Nanobody variants against an archaeal UPF0033 domain-containing protein

The surface that this nanobody covers on its target, a UPF0033 domain-containing protein from Archaea, is mostly helical. Aliphatic and aromatic side chains lie alongside acidic residues and a lysine, and a loop adds a cysteine and a proline. All structures and binding effects described here are computed, and none has been measured.

Target sequence: MRADIVVDARYKSCPGPLIMLFETVKGATSRAFIELLATDPDAVSDVKEWVEAVGHEFLRVDVESDVYAIYVKIR

Starting nanobody: QLQLVESGGGLVQAGGSMRLSCAASGFSRFDWIGWHRQAPGKQRELVAKIFKTYTEYDDSVKGRFTISRDNTKNTVYLQMNSLKVEDTAVYYCAATTPYDFDEWAYWGQGTQVTVSS

The predicted pose of the binder on its target:
Amino acid sequence: MRADIVVDARYKSCPGPLIMLFETVKGATSRAFIELLATDPDAVSDVKEWVEAVGHEFLRVDVESDVYAIYVKIR
Amino acid sequence: QLQLVESGGGLVQAGGSMRLSCAASGFSRFDWIGWHRQAPGKQRELVAKIFKTYTEYDDSVKGRFTISRDNTKNTVYLQMNSLKVEDTAVYYCAATTPYDFDEWAYWGQGTQVTVSS
Repeated sequence: MRADIVVDARYKSCPGPLIMLFETVKGATSRAFIELLATDPDAVSDVKEWVEAVGHEFLRVDVESDVYAIYVKIR
Repeated sequence: QLQLVESGGGLVQAGGSMRLSCAASGFSRFDWIGWHRQAPGKQRELVAKIFKTYTEYDDSVKGRFTISRDNTKNTVYLQMNSLKVEDTAVYYCAATTPYDFDEWAYWGQGTQVTVSS
């Protein structure tokens, strides 16, 4: 999958990955496609729950070599 | 209706313990809830905050204070142990919104904690 924005939150403990995503979304245009890279597995549920709560779209998660690639689309 | 109501404050001797409660109704599970304090003549400072199971503490209270949330997510606690005279302050419960983690948008009225030597 090819994203408009890549946020590298690898090796950050929660809530760090969610905070980085939050900051990125503040500056993003509508319909932006974001890839968030995380190694803390709790980041997957934090991101999913948050984007749904604020009205963005959670697309999917890919896992490769202990890295979670989390895909979100800004509405 | 969004409400934050603090309780549990009072007078305690140095070295003692006290538990504060924050009844937080109408907030989502994605709101940060934090305890702040304001000592006389000082600026209000963040003491501890919680988001789901994640907690953070000011260095001055680490190892002495514990923030926690009950299973219903309606109440947030601050357990204060090994209290010092410098912990004397009005303690406030506050919350962010899911849209801005950098802003404490909602505040309770505060509860006084007085630590005597």

Numbering runs sequentially along each chain and follows no antibody scheme. Every edit is in the binder, and each variant is compared with the baseline, the best design so far.

With Asp31Tyr, the binder is predicted to hold the target about as firmly as before. The CDR1 aspartate has no lasting contact, whereas the tyrosine reaches target Leu18. That added hydrophobic contact brings no evident benefit, and Asp31 stays.

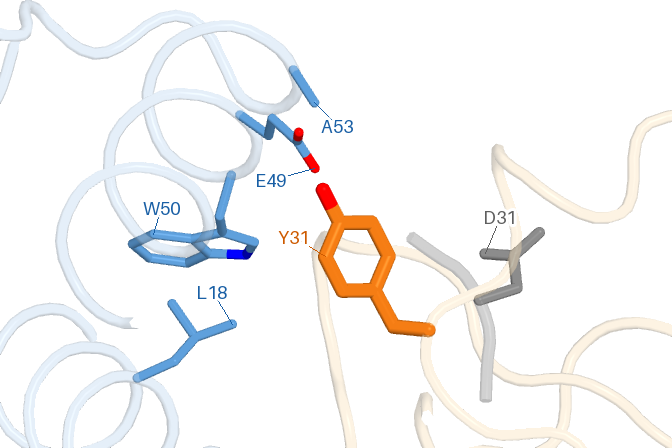
Asp31Tyr, with the old side chain in gray, the new one in orange, and target Leu18, Glu49, Trp50 and Ala53 in blue. These views use one predicted model apiece and draw its polar contacts as dashes; a bond that most other predictions lack is treated as absent in the text.

For Arg29Ser together with Phe101Pro, predicted binding is down. In the baseline, Arg29 in CDR1 only grazes target Glu49, while Phe101 in CDR3 nestles against target Leu18, Phe22 and Trp50. The variant cannot be placed reliably on the target. Trading an aromatic ring for a backbone-constraining proline is a plausible cause, but the two edits are not separated, and neither is kept.

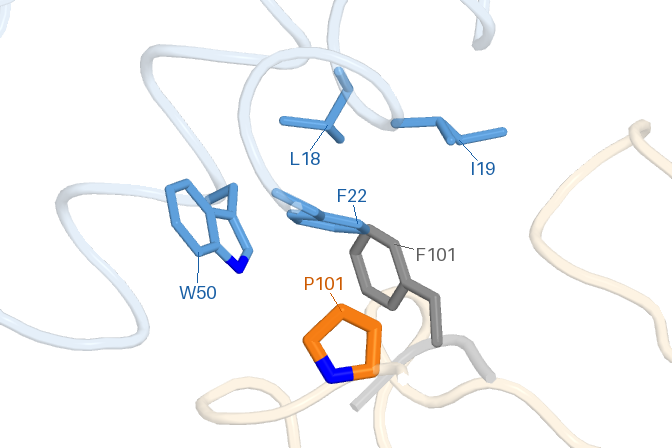
Phe101Pro beside target Leu18, Ile19, Phe22 and Trp50.

With Tyr54Asp in place, the modelled binder engages the target about as well as the baseline does. This CDR2 tyrosine rests on target Cys14 and Pro15 and hydrogen-bonds to target Asp46. Aspartate retains only the Pro15 contact, and some packing by binder Phe30, Trp32 and Phe101 also goes. The ring seems dispensable, but with nothing gained, Tyr54 remains.

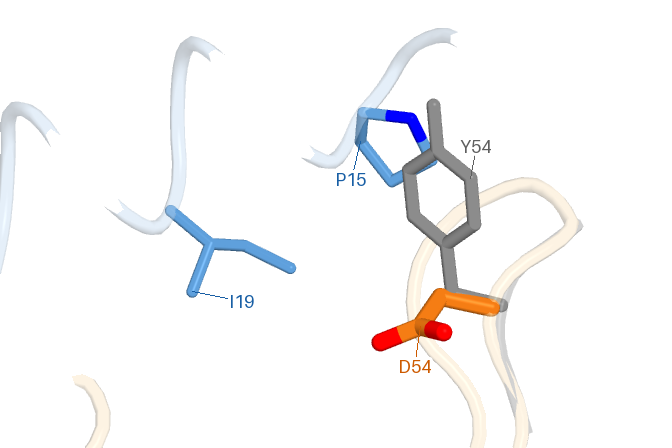
Tyr54Asp near target Pro15 and Ile19, with the old binder laid onto the new pose.

When Asp102Tyr is modelled, the complex is greatly stabilized. The CDR3 aspartate forms a salt bridge with target Lys26. Tyrosine instead lies against target Phe22 and Glu23 and hydrogen-bonds to Glu23, while binder Asp100 takes over the bridge to Lys26. Binder Phe30 also exchanges target Ala53 for Leu18. The likely advantage is that the loop gains aromatic packing and a hydrogen bond while the lysine still has a partner. This variant becomes the baseline.

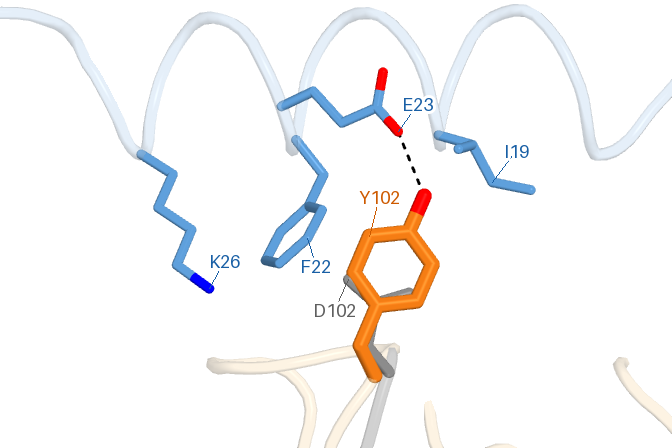
Asp102Tyr with target Ile19, Phe22, Glu23 and Lys26.

Lys52Leu, in CDR2, is predicted to disfavor binding. Lysine pairs with the negative charge of target Asp46, which leucine cannot do, and the new side chain settles on target Pro15. The binder shifts, picking up contacts with target Ile19 and Val54 but losing others, including its Asp100 bridge to Lys26 and the backbone hydrogen bond from its Pro98 to target Trp50. Lys52 may therefore help set the binder's orientation, and it is retained.

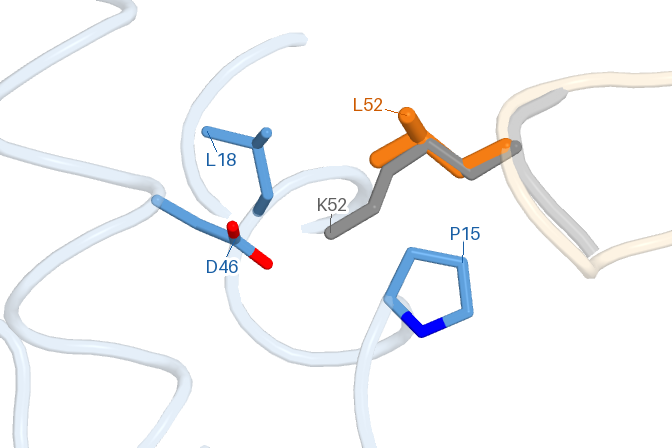
Lys52Leu near target Pro15, Leu18 and Asp46, with the old binder laid onto the new pose.

With Phe101Arg, the binder is expected to hold the target far less firmly. Phenylalanine sits among target Leu18, Phe22 and Trp50, and with arginine no dependable bound arrangement emerges. A charged group is probably a poor match for this hydrophobic patch. The edit is dropped.

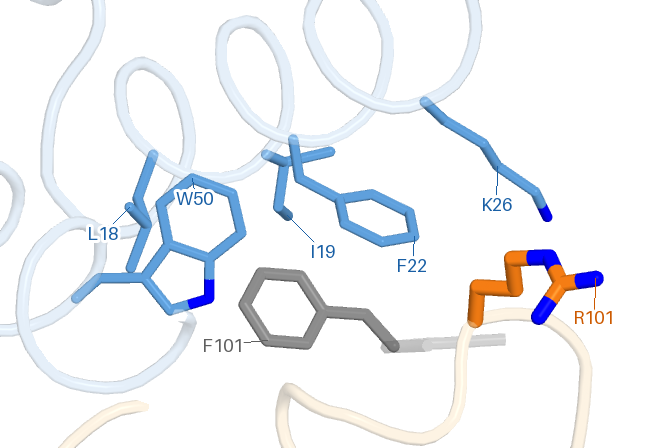
Phe101Arg laid onto the earlier design's pose, with target Leu18, Ile19, Phe22, Lys26 and Trp50.

For Phe101Val, computed binding is down. Valine is hydrophobic but short, and it touches target Phe22 without reaching Leu18 or Trp50. Binder Phe51 gains contacts with target Ile19 and Phe22, while binder Lys52 loses its bridge to Asp46. Hydrophobic character alone appears insufficient, so Phe101 stays.

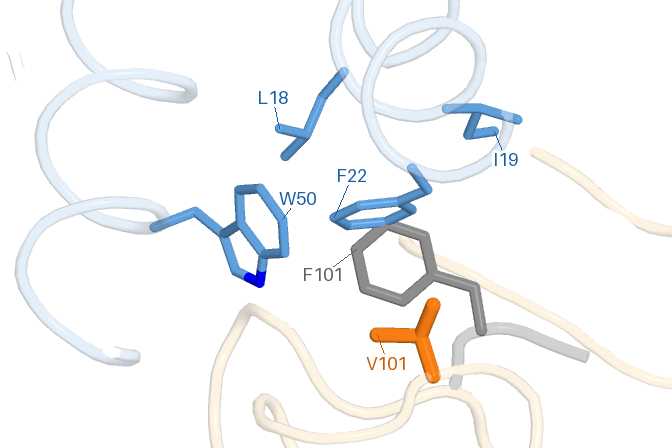
Phe101Val with target Leu18, Ile19, Phe22 and Trp50.

With Asp31Asn in place, the target is predicted to be engaged better than by the baseline. Neither side chain has a steady contact with the target, so direct contacts do not explain the result. Elsewhere, binder Lys52 now meets target Cys14, and binder Asp100 meets target Phe22. Removing a negative charge might help indirectly, though tyrosine also removes it and shows no gain in the starting design. Asn31 is carried forward with Tyr102.

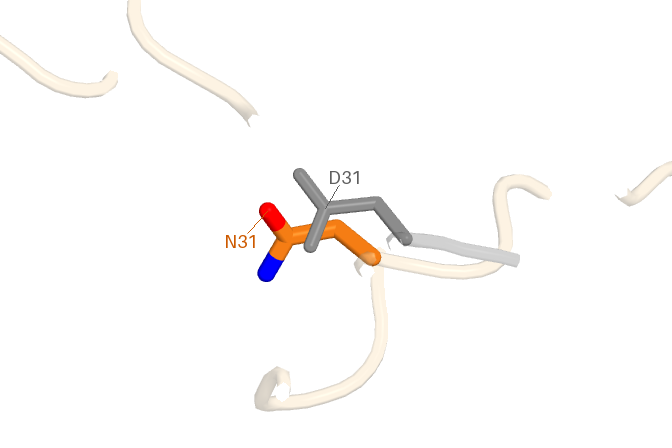
Asp31Asn, with no target residue close enough to be drawn.

When Arg29Lys is modelled, the complex is destabilized. In the current baseline, Arg29 forms salt bridges with target Asp46 and Glu49. Lysine keeps only the Glu49 bridge, and the contact between binder Lys52 and target Cys14 disappears. Arginine's broad guanidinium group probably spans neighbouring carboxylates better than a single amine can. Arg29 is kept.

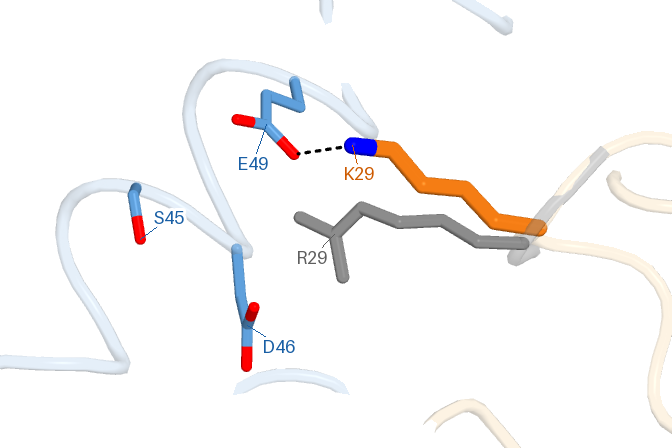
Arg29Lys beside target Ser45, Asp46 and Glu49.

Asp100Ser and Tyr102Phe, made together in CDR3, strongly disfavor predicted binding. Both original residues lean on target Phe22, with Asp100 bridging to target Lys26 and Tyr102 hydrogen-bonding to target Glu23. The edits remove the charge and the hydroxyl behind those polar links, and the variant's position on the target becomes uncertain. Either loss or both could be responsible. The baseline is unchanged.

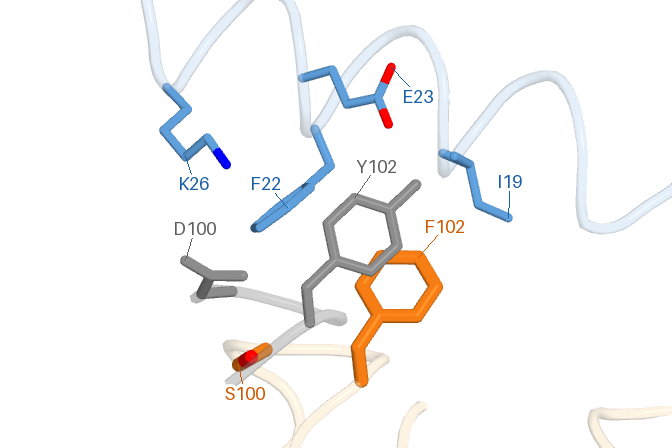
Asp100Ser and Tyr102Phe with target Ile19, Phe22, Glu23 and Lys26.

With Tyr102Asp, a return to the starting residue, the modelled binder holds the target much less firmly. Aspartate still touches target Phe22, but it puts a negative charge near target Glu23, where tyrosine offers a hydrogen bond. It also reclaims target Lys26, and binder Asp100 loses its bridge. Repulsion and competition for the lysine may both contribute. Tyr102 stays.

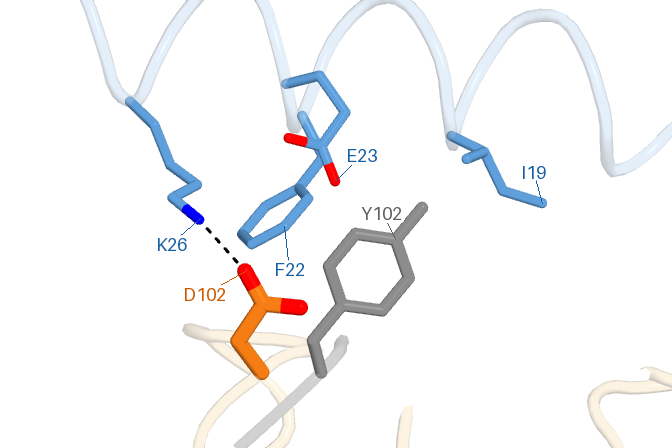
Tyr102Asp with target Ile19, Phe22, Glu23 and Lys26.

For Tyr102Val, predicted binding is sharply down. Valine only brushes target Phe22 and Lys26, and the tyrosine's packing and hydrogen bond with target Glu23 are gone. Since valine is uncharged, avoiding repulsion is unlikely to be tyrosine's whole advantage, and its reach and polar tip probably count. The edit is not kept.

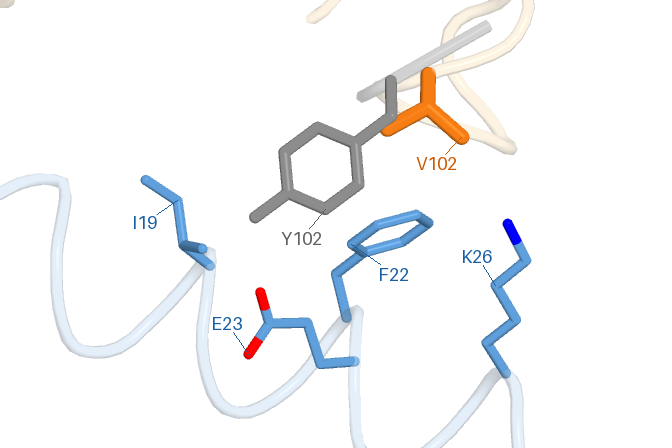
Tyr102Val with target Ile19, Phe22, Glu23 and Lys26.

With Asp100Glu in place, computed engagement of the target is far worse than in the baseline. Glutamate, like aspartate, lies against target Phe22 and pairs with target Lys26, so the contacts do not account for the drop. The extra methylene might strain the local geometry, but that is conjecture. Asp100 remains.

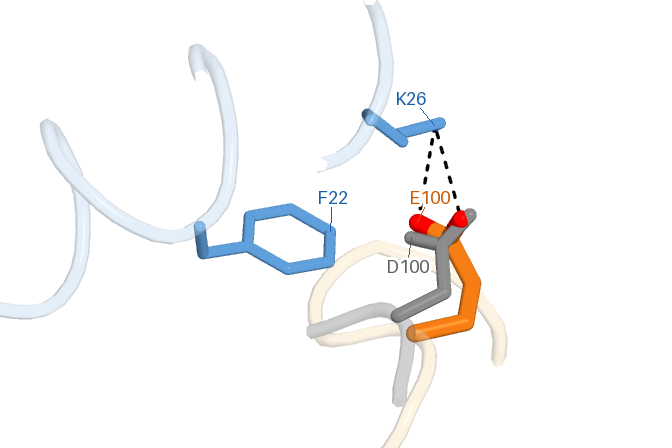
Asp100Glu beside target Phe22 and Lys26.

When Pro98Arg and Tyr99Ala are modelled together, the complex is stabilized. Both CDR3 positions keep their partners: residue 98 makes a backbone hydrogen bond to target Trp50, and residue 99 rests on target Val54. The contacts thus offer no explanation. Replacing proline or trimming the bulky ring may let the loop settle more comfortably, but neither edit can be credited alone. Both join the baseline.

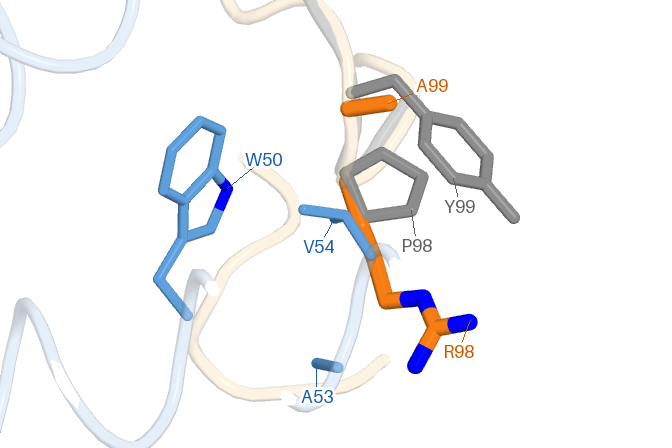
Pro98Arg and Tyr99Ala near target Trp50, Ala53 and Val54.

Ala99Leu combined with Phe101Tyr is predicted to disfavor binding heavily. In the baseline, Ala99 touches target Val54 and Phe101 covers target Leu18, Phe22 and Trp50, whereas the variant yields no trustworthy complex. Position 99 accommodates a large tyrosine in earlier designs, which casts suspicion on the new hydroxyl at 101, although the pair does not isolate it. Both edits are dropped.

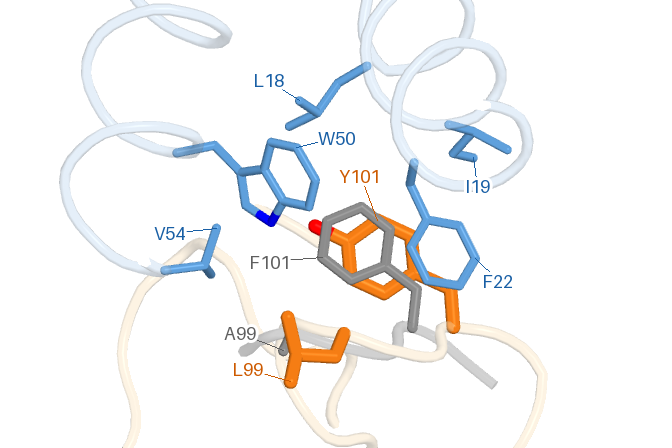
Ala99Leu and Phe101Tyr with target Leu18, Ile19, Phe22, Trp50 and Val54.

With Phe101Met, the binder's predicted hold on the target is far weaker. Methionine contacts target Ile19 and Phe22 but gives up Leu18 and Trp50. As with valine, a nonpolar side chain seems unable to stand in for the broad, flat ring. Phe101 is retained.

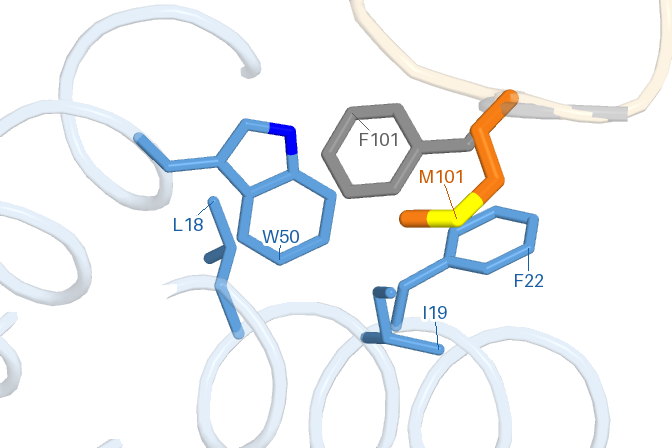
Phe101Met with target Leu18, Ile19, Phe22 and Trp50.

The best design overall carries Asp31Asn, Pro98Arg, Tyr99Ala and Asp102Tyr. It is predicted to bind far better than the starting nanobody, and its interface is modelled with confidence.

Final nanobody: QLQLVESGGGLVQAGGSMRLSCAASGFSRFNWIGWHRQAPGKQRELVAKIFKTYTEYDDSVKGRFTISRDNTKNTVYLQMNSLKVEDTAVYYCAATTRADFYEWAYWGQGTQVTVSS

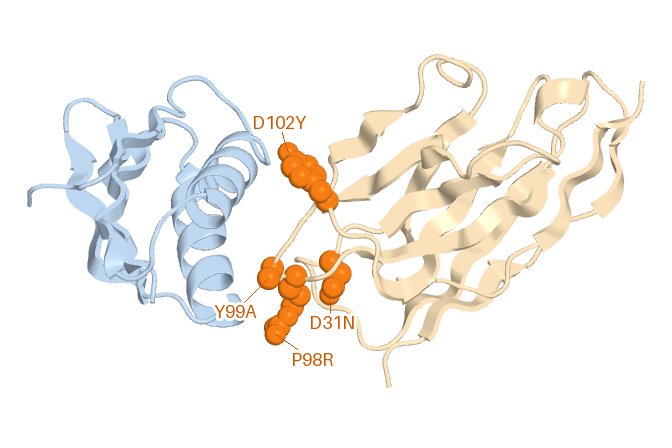
The whole final complex, with the target in pale blue, the binder in pale orange, and side chains that differ from the start as orange spheres.

Against this target, the predictions favor an interface carried by binder positions 100 to 102 in CDR3. Position 101 is best served by phenylalanine, spanning target Leu18, Phe22 and Trp50, and smaller, flexible or charged replacements fare worse. Position 102 favors tyrosine, which lies on target Phe22 and hydrogen-bonds to Glu23, over an acid or a short hydrophobic residue. Position 100 favors aspartate opposite target Lys26, with even glutamate a poor substitute.

Facing the target's acidic Asp46 and Glu49, the predictions favor positive charge: arginine rather than lysine at binder position 29, and lysine rather than leucine at 52. Asparagine at 31 and the Arg98 and Ala99 pair are preferred for less clear reasons, while position 54 accepts tyrosine or aspartate. The main things to avoid are disturbing the aromatic packing of CDR3, placing an acid beside target Glu23, and assuming that side chains of the same charge are interchangeable.